Side-chain changes in a minibinder against a DUF547 protein

The binder covers a surface of helices, loops and short strands on a DUF547 domain-containing protein from a Myxococcales bacterium. Exposed aromatic side chains lie among polar and charged groups there, and the 86-residue binder meets them with an N-terminal loop and two helices.

Target sequence: MDGKAFDHSLLTEVYRQVVDDKGTVDYAALKNKPDTLNRYLGHIAAVSPKNAPHRFRRMDDRLAYYLNAYNAFVLASVRDQCPIENVDEEYIGGGFFWRISFLMGGQPITLTGLQSERIRPVMQRNPSVHFALVGGAKGHAGLPKQAYQGARLKEQLAALEKRIVANPRFVEKRDRVLILSQIFQWYRSDFVDPKQWVGRLLPDTIEGVDLVSYSPFDWSLNGRCP

Starting binder sequence: MFYDRDEDELPSLKNIRGALDWLGVLLESIEAAGEMGGEEFIESMFKSMKEALEEHEDDPEVEEVRELFDKEYSLFKRLKKIFNSR

Co-folded model of the target and the binder:
């Protein structure tokens, strides 16, 4: 359908209700008022770029949908597993990411499947996408204040990049060493040169850097259960 | 409900393949970085997928997925040996 973009406003409403200014998620609130997220999940289950391609004519429309779906699936999954202290607690061996199937456009998909089969083909060589995928851990970036939108995706990802390089958990210089989040290590093939990626945003910071090191990923839950 | 929460349900070969595709990217990146990262998580993930693959022994498509598993697990073991010997 030409003209009717997929509506992500329900997810923005969820973020406003449960995500604080530090990116901490109130999963108790999400459990107490599940209807908004559940309705959004219902929209994802019914409509996707595969079964309604006319609603996602731009690459950015498809990418925004998949990023939002990923983050919505994570929110719902953590909400329903609470109380947990990390996402690997009940589904050991990464099962949180590869055992749980979500309905997307009438078809089942896991978080790893969504990442490899849907997101990777449309990420347009933009590795900041990896920071947009918030898998329920403190080591992930904070959720945005508004759901991603195709028409504003480039602006929203640019804002995310600025948040990432400003946060010592992700980028910190200590003497001549640039200490980076393990996310940069895990997706180095997409970043190509993480030091130069950081340097585009913070050229003074990489001046004189001799070594890039990677900090351990914090798997603890990015919020509070009831 | 819009997703399946039954942790006892056998993961499909498609789900295992998707996880292996994701792991392939991580292992390639770890190799390029020259430093092991997330070893315990990756090891646990391979162990869990191996158990799931064993439940698919009668599926004629399992061999392609098992070959991918073996290739990636071999790479992981070699990287572990190289980086942990330092």
């Amino acid at each position: 359908m030409d003209g009717k973009a997929f509506d992500h406003s329900l997810l923005t409403e969820v973020y406003r209700q449960v995500v604080d200014d530090k990116g901490t998620v109130d999963y108790a609130a999400l459990k107490n008022k599940p209807d908004t997220l559940n309705r959004y999940l219902g929209h994802i289950a019914a409509v996707s770029p595969k079964n309604a391609p006319h609603r996602f004519r731009r690459m950015d429309d498809r990418l925004a949908y998949y990023l939002n779906a990923y983050n919505a699936f994570v929110l719902a999954s953590v909400r329903d597993q609470c109380p947990i202290e990390n996402v690997d607690e009940e589904y050991i061996g990464g099962g949180f990411f590869w055992r749980i199937s979500f309905l997307m456009g009438g078809q089942p998909i896991t978080l790893t499947g969504l990442q490899s089969e849907r997101i990777r083909p449309v990420m347009q060589r933009n590795p900041s996408v990896h920071f947009a995928l918030v898998g329920g851990a403190k080591g992930h970036a904070g959720l945005p204040k508004q759901a991603y939108q195709g028409a504003r995706l480039k602006e929203q990802l640019a804002a995310l990049e600025k948040r990432i390089v400003a946060n010592p958990r992700f980028v910190e210089k200590r003497d001549r060493v640039l200490i980076l989040s393990q996310i940069f290590q895990w997706y180095r093939s997409d970043f190509v040169d993480p030091k130069q990626w950081v340097g585009r945003l913070l050229p003074d910071t990489i001046e004189g850097v001799d070594l890039v090191s990677y900090s351990p990923f914090d798997w603890s839950l990015n919020g509070r259960c009831p | 409900m819009f997703y399946d929460r039954d942790e006892d349900e056998l993961p499909s070969l498609k789900n295992i393949r998707g996880a292996l595709d994701w792991l392939g990217v991580l292992l390639e990146s770890i190799e390029a970085a020259g430093e092991m990262g997330g070893e315990e998580f990756i090891e646990s993930m391979f162990k869990s997928m191996k158990e799931a693959l064993e439940e698919h022994e009668d599926d004629p498509e399992v061999e392609e997925v098992r070959e991918l598993f073996d290739k990636e697990y071999s790479l992981f073991k070699r990287l572990k040996k190289i980086f942990n010997s330092r």

The structures and effects on binding are computed, so they are plausible estimates rather than measurements. Each trial alters the parent, meaning the best binder so far, and is compared with it.

Trial 1. Val25→Thr, in the binder's first helix, is predicted to diminish binding. Valine packs against target Arg120, whereas threonine only grazes target Arg79 and Asp80, and binder Asn15 loses its hydrogen bond to target Ser101. The two side chains are similar in shape, so exchanging a methyl for a hydroxyl probably spoils a nonpolar contact. Val25 stays.

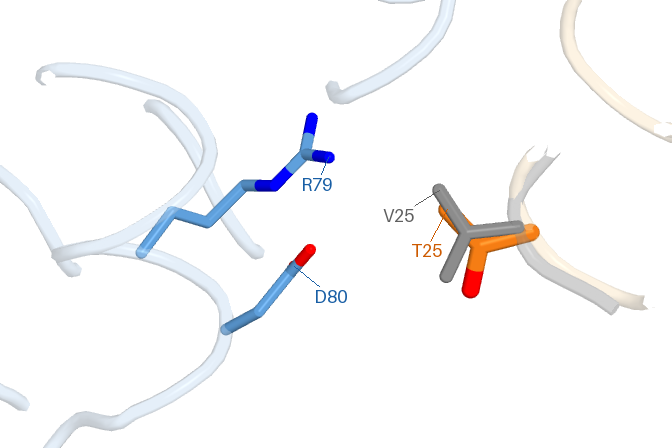
Val25→Thr near target Arg79 and Asp80, with the old binder overlaid on the new pose, the old side chain gray, the new one orange and target residues blue. Throughout, dashed lines are the polar contacts of just the one model drawn; the text counts only contacts that most of the models share.

Trial 2. Together, Leu10→Val in the N-terminal loop and Asn15→Gln in the first helix are predicted to diminish binding sharply. Position 10 makes no lasting contact in either form. Gln15 keeps asparagine's contacts with target Ser101 and Thr110 and adds a hydrogen bond to the target's Arg99 backbone, while binder Met45 loses target Gly93. These contacts do not single out a cause, and both changes are dropped.

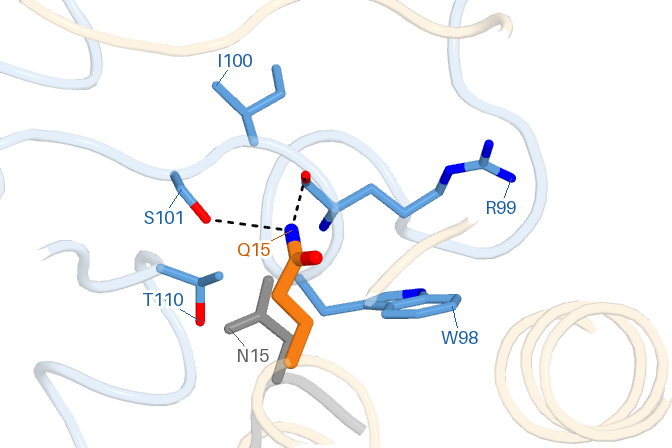
Asn15→Gln beside target Arg99, Ser101 and Thr110.

Trial 3. A large drop in predicted binding follows Met1→Arg, at the binder's N-terminus. Methionine only brushes target Asp80, yet the variant cannot be placed reliably on the target. So slight a contact does not explain the loss. The parent is kept.

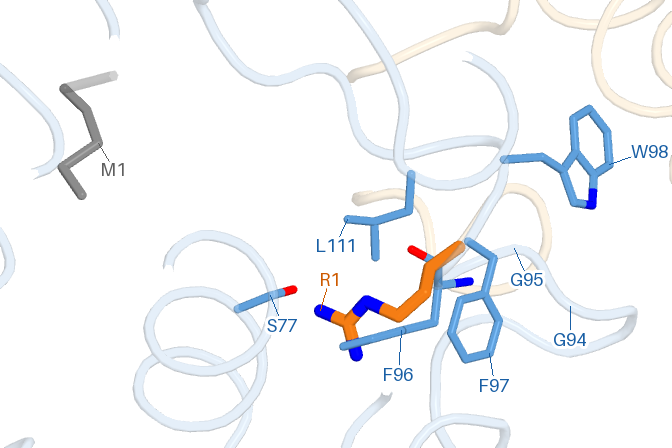
Met1→Arg, overlaid on the parent's pose, near target Ser77, Phe97 and Trp98.

Trial 4. Ser48→Ile, in the second helix, is expected to diminish binding greatly. Serine hydrogen-bonds to target Arg99; with isoleucine, the binder's position becomes uncertain. The branched hydrocarbon cannot make that bond and may also crowd the target's loop. Ser48 remains.

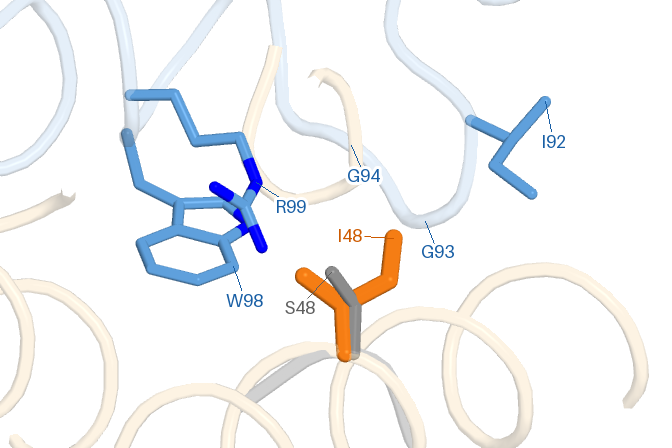
Ser48→Ile, overlaid on the parent's pose, near target Gly93, Trp98 and Arg99.

Trial 5. Shortening the neighbouring residue, Met49→Ala, is also predicted to diminish binding severely. Methionine lies against target Trp98, which alanine scarcely reaches. Binder Ala52 gains contact with that ring, but binder Tyr3 and Trp22 lose target Ile100 and Gln115, respectively. The broad indole seems to need a long nonpolar partner, and methionine is retained.

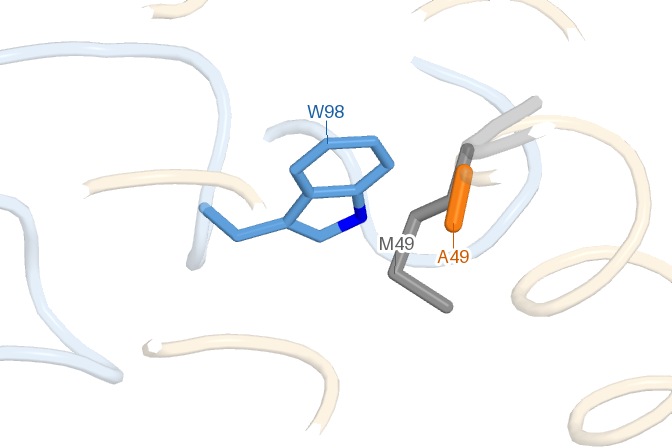
Met49→Ala beside target Trp98.

Trial 6. With Phe41→Met, earlier in the second helix, modelled binding is greatly diminished. Phenylalanine packs against target Asp88, Gly94 and Trp219, while the variant has no dependable placement. Methionine is hydrophobic too, so the rigid, flat shape of the ring probably matters. The change is discarded.

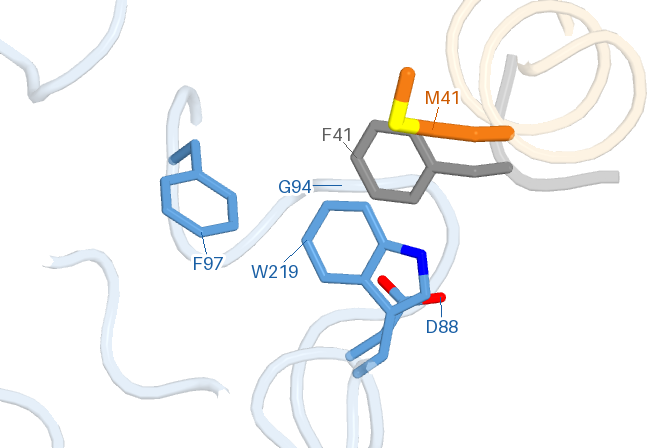
Phe41→Met among target Asp88, Gly94, Phe97 and Trp219.

Trial 7. Trp22→His, in the first helix, is predicted to diminish binding substantially. Tryptophan rests on target Thr112 and Gln115 and hydrogen-bonds to Gln115 and Tyr187. Histidine holds no persistent contact, and binder Glu7 loses target Tyr91. The smaller ring presumably cannot supply both the packing area and the reach of an indole. Trp22 stays.

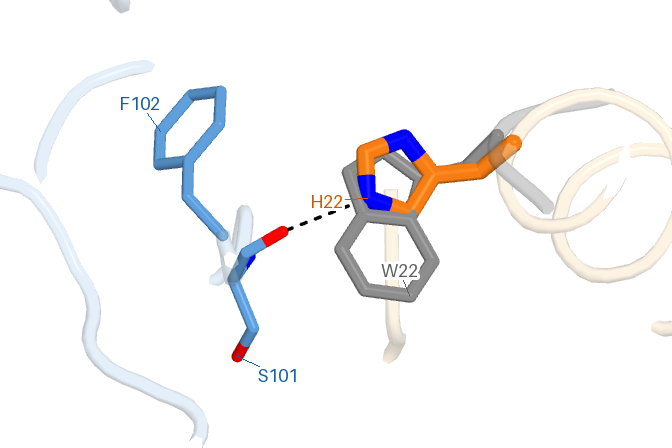
Trp22→His near target Ser101 and Phe102, with the old binder overlaid on the new pose.

Trial 8. Predicted binding is diminished by Phe2→Lys, in the N-terminal loop. Phenylalanine sits against the target helix at Asn38, Leu41 and Gly42, and its backbone hydrogen-bonds to that of target Leu103. Lysine keeps none of this, and binder Glu7 and Asn15 lose contacts too. A flexible, charged chain appears to anchor the loop poorly. The parent stands.

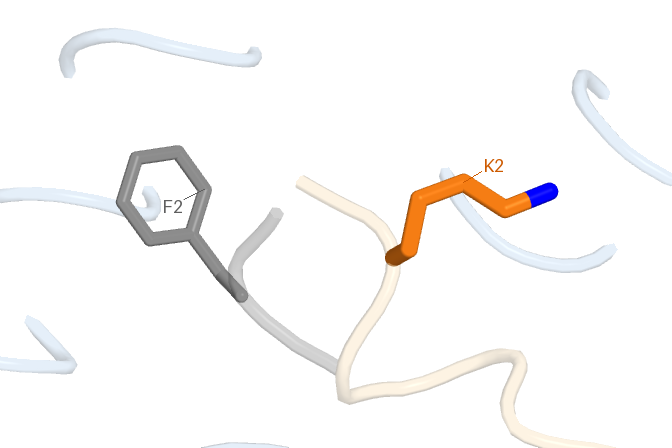
Phe2→Lys, with the old binder overlaid on the new pose and no target residue close enough to draw.

Trial 9. Pro11→Phe, further along that loop, is expected to diminish binding drastically. Proline nestles against target Trp98 and Arg99, but the variant's arrangement on the target is unresolved. Phenylalanine adds bulk and removes proline's backbone restraint, either of which could upset the fit. Proline is kept.

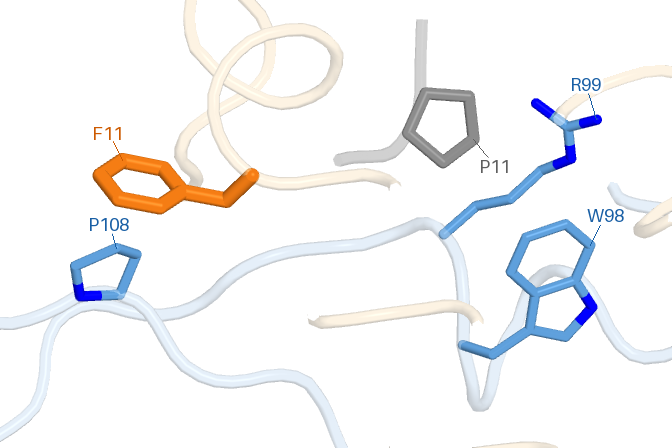
Pro11→Phe, overlaid on the parent's pose, near target Trp98, Arg99 and Pro108.

Trial 10. Glu7→Leu, in the same loop, is predicted to boost binding. Glutamate packs against target Tyr91 but lies near the equally negative target Glu90. Leucine makes no regular contact, so relief of charge repulsion is the likely benefit. Elsewhere, the binder's Gly37 backbone gains a hydrogen bond to target Trp186, while binder Tyr3 loses target Ile100. This variant becomes the parent.

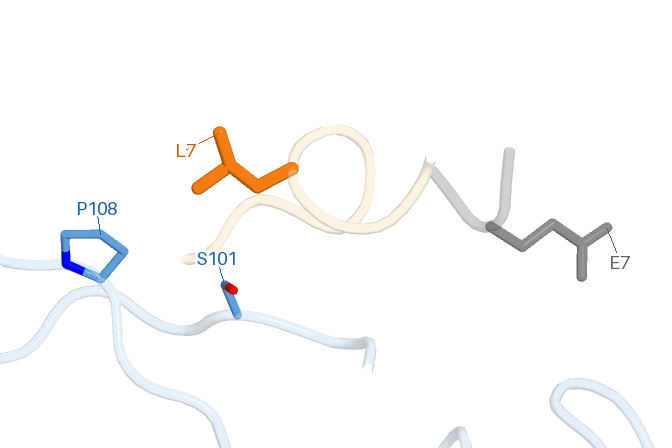
Glu7→Leu near target Ser101 and Pro108, with the old binder overlaid on the new pose.

Trial 11. In the loop between the helices, Gly37→Ala is predicted to diminish binding steeply. Packing against target Gln185 replaces the backbone hydrogen bond to target Trp186. Binder Trp22 gains a bond to target Gln115, but binder Tyr3 and Leu26 lose target Ala76 and Tyr187, respectively. The loop may need glycine's backbone freedom or its small size, and Gly37 is retained.

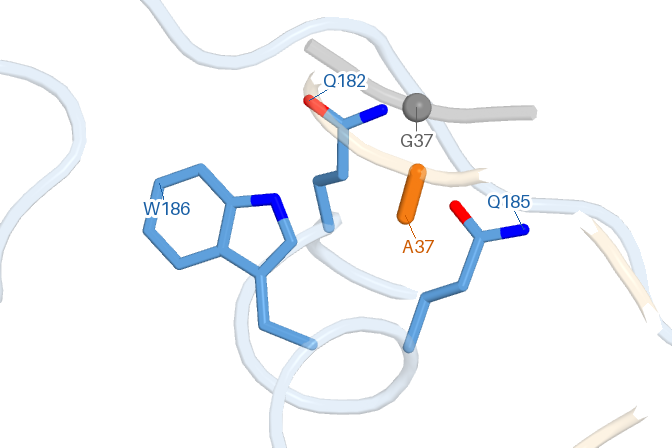
Gly37→Ala beside target Gln182, Gln185 and Trp186.

Trial 12. A boost in predicted binding comes from Ala32→Leu, late in the first helix. Alanine hardly reaches target Arg188, whereas leucine packs against target Ser189, as binder Glu28 now does too. The longer side chain probably fills spare room at the edge of the interface. Leu32 joins Leu7 in the parent.

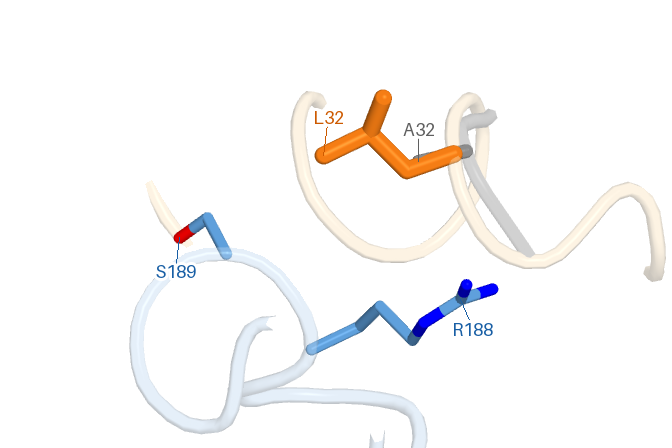
Ala32→Leu beside target Arg188 and Ser189.

Trial 13. Tyr3→Gln, in the N-terminal loop, is expected to diminish binding heavily. Tyrosine packs against target Ala76, Asp80 and Phe102, and hydrogen-bonds to Asp80 and the Ala76 backbone. Glutamine keeps only the Asp80 bond and Phe102 contact, and binder Trp22 loses target Trp186. Polarity alone apparently cannot replace a ring carrying a hydroxyl. Tyrosine stays.

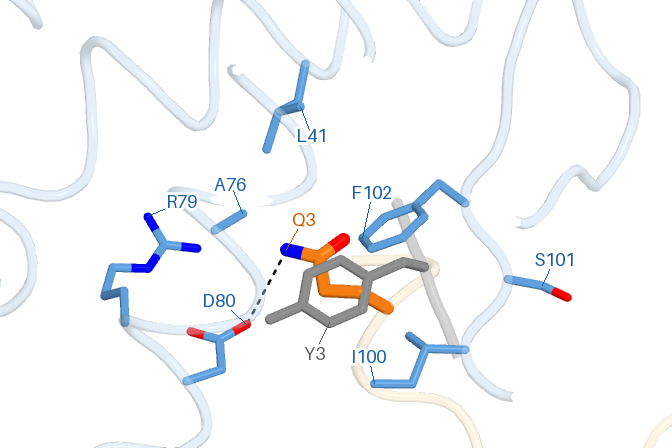
Tyr3→Gln among target Ala76, Asp80, Ile100 and Phe102.

Trial 14. Reversing a charge in the first helix, Glu28→Arg, is predicted to diminish binding. Glutamate packs against target Ser189, but the variant sits differently, with arginine just skimming target Asp35. Extra length or positive charge near target Arg188 may disfavor the original placement. The change is not kept.

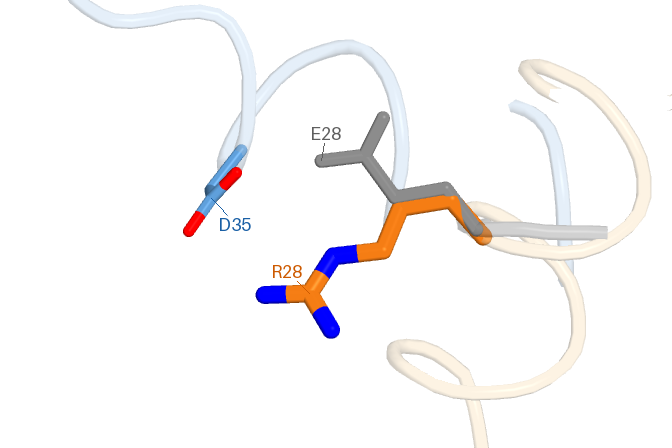
Glu28→Arg near target Asp35, with the old binder overlaid on the new pose.

Trial 15. Asn15→Gln, now paired with Asp21→Ser in the same helix, is predicted to diminish binding. The binder shifts and neither new residue makes a lasting contact. Asn15's links to target Ser101 and Thr110 disappear, as does Asp21's faint contact with target Ser116. Both variants containing Gln15 fare worse, but neither tests it alone. The parent is unchanged.

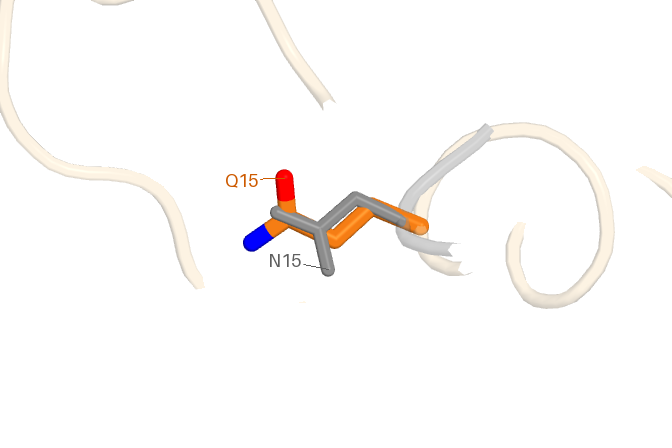
Asn15→Gln, with the old binder overlaid on the new pose and no target residue close enough to draw.

Trial 16. Phe2→Tyr in the N-terminal loop and Gly18→Ala in the first helix are jointly predicted to boost binding. Tyrosine preserves phenylalanine's contacts with target Asn38, Leu41, Gly42 and Leu103. Glycine only grazes target Thr112 and Ser116, whereas alanine, which generally steadies helices, makes a backbone hydrogen bond to Ser116. Binder Arg5 gains a hydrogen bond to target Tyr91, while binder Asn15 loses its bond to target Ser101. The benefit cannot be assigned to either change alone, and both are kept.

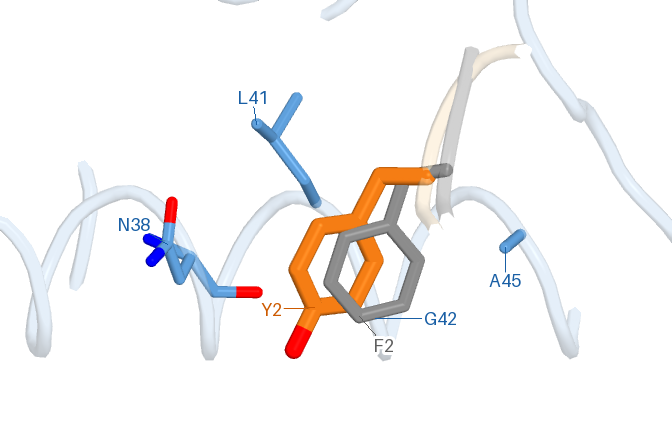
Phe2→Tyr against target Asn38, Leu41, Gly42 and Ala45.

The best design carries Phe2→Tyr, Glu7→Leu, Gly18→Ala and Ala32→Leu. It is predicted to bind far better than the starting binder, through a confidently modelled interface.

Final binder sequence: MYYDRDLDELPSLKNIRAALDWLGVLLESIELAGEMGGEEFIESMFKSMKEALEEHEDDPEVEEVRELFDKEYSLFKRLKKIFNSR

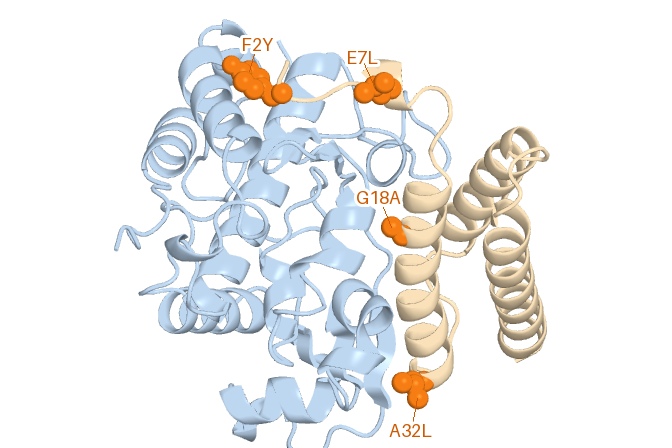
The final complex, with the target pale blue, the binder pale orange and side chains that differ from the start as orange spheres.

The predictions favor a binder with aromatic anchors spread across this surface: phenylalanine or tyrosine at position 2 against the target's Leu41 helix, Tyr3 by target Asp80 and Phe102, Trp22 by target Thr112 and Tyr187, and Phe41 by target Gly94 and Trp219. Compact Pro11 and long, nonpolar Met49 cover target Trp98. Nonpolar Val25 suits target Arg120, and leucine at binder position 32 extends the packing to target Ser189.

Small residues are favored at binder positions 37 and 48, where glycine and serine outperform bulkier replacements. The predictions argue against an acidic side chain at binder position 7 near target Glu90, against positive replacements at binder positions 1, 2 and 28, and against trading the large anchors for smaller or more flexible side chains.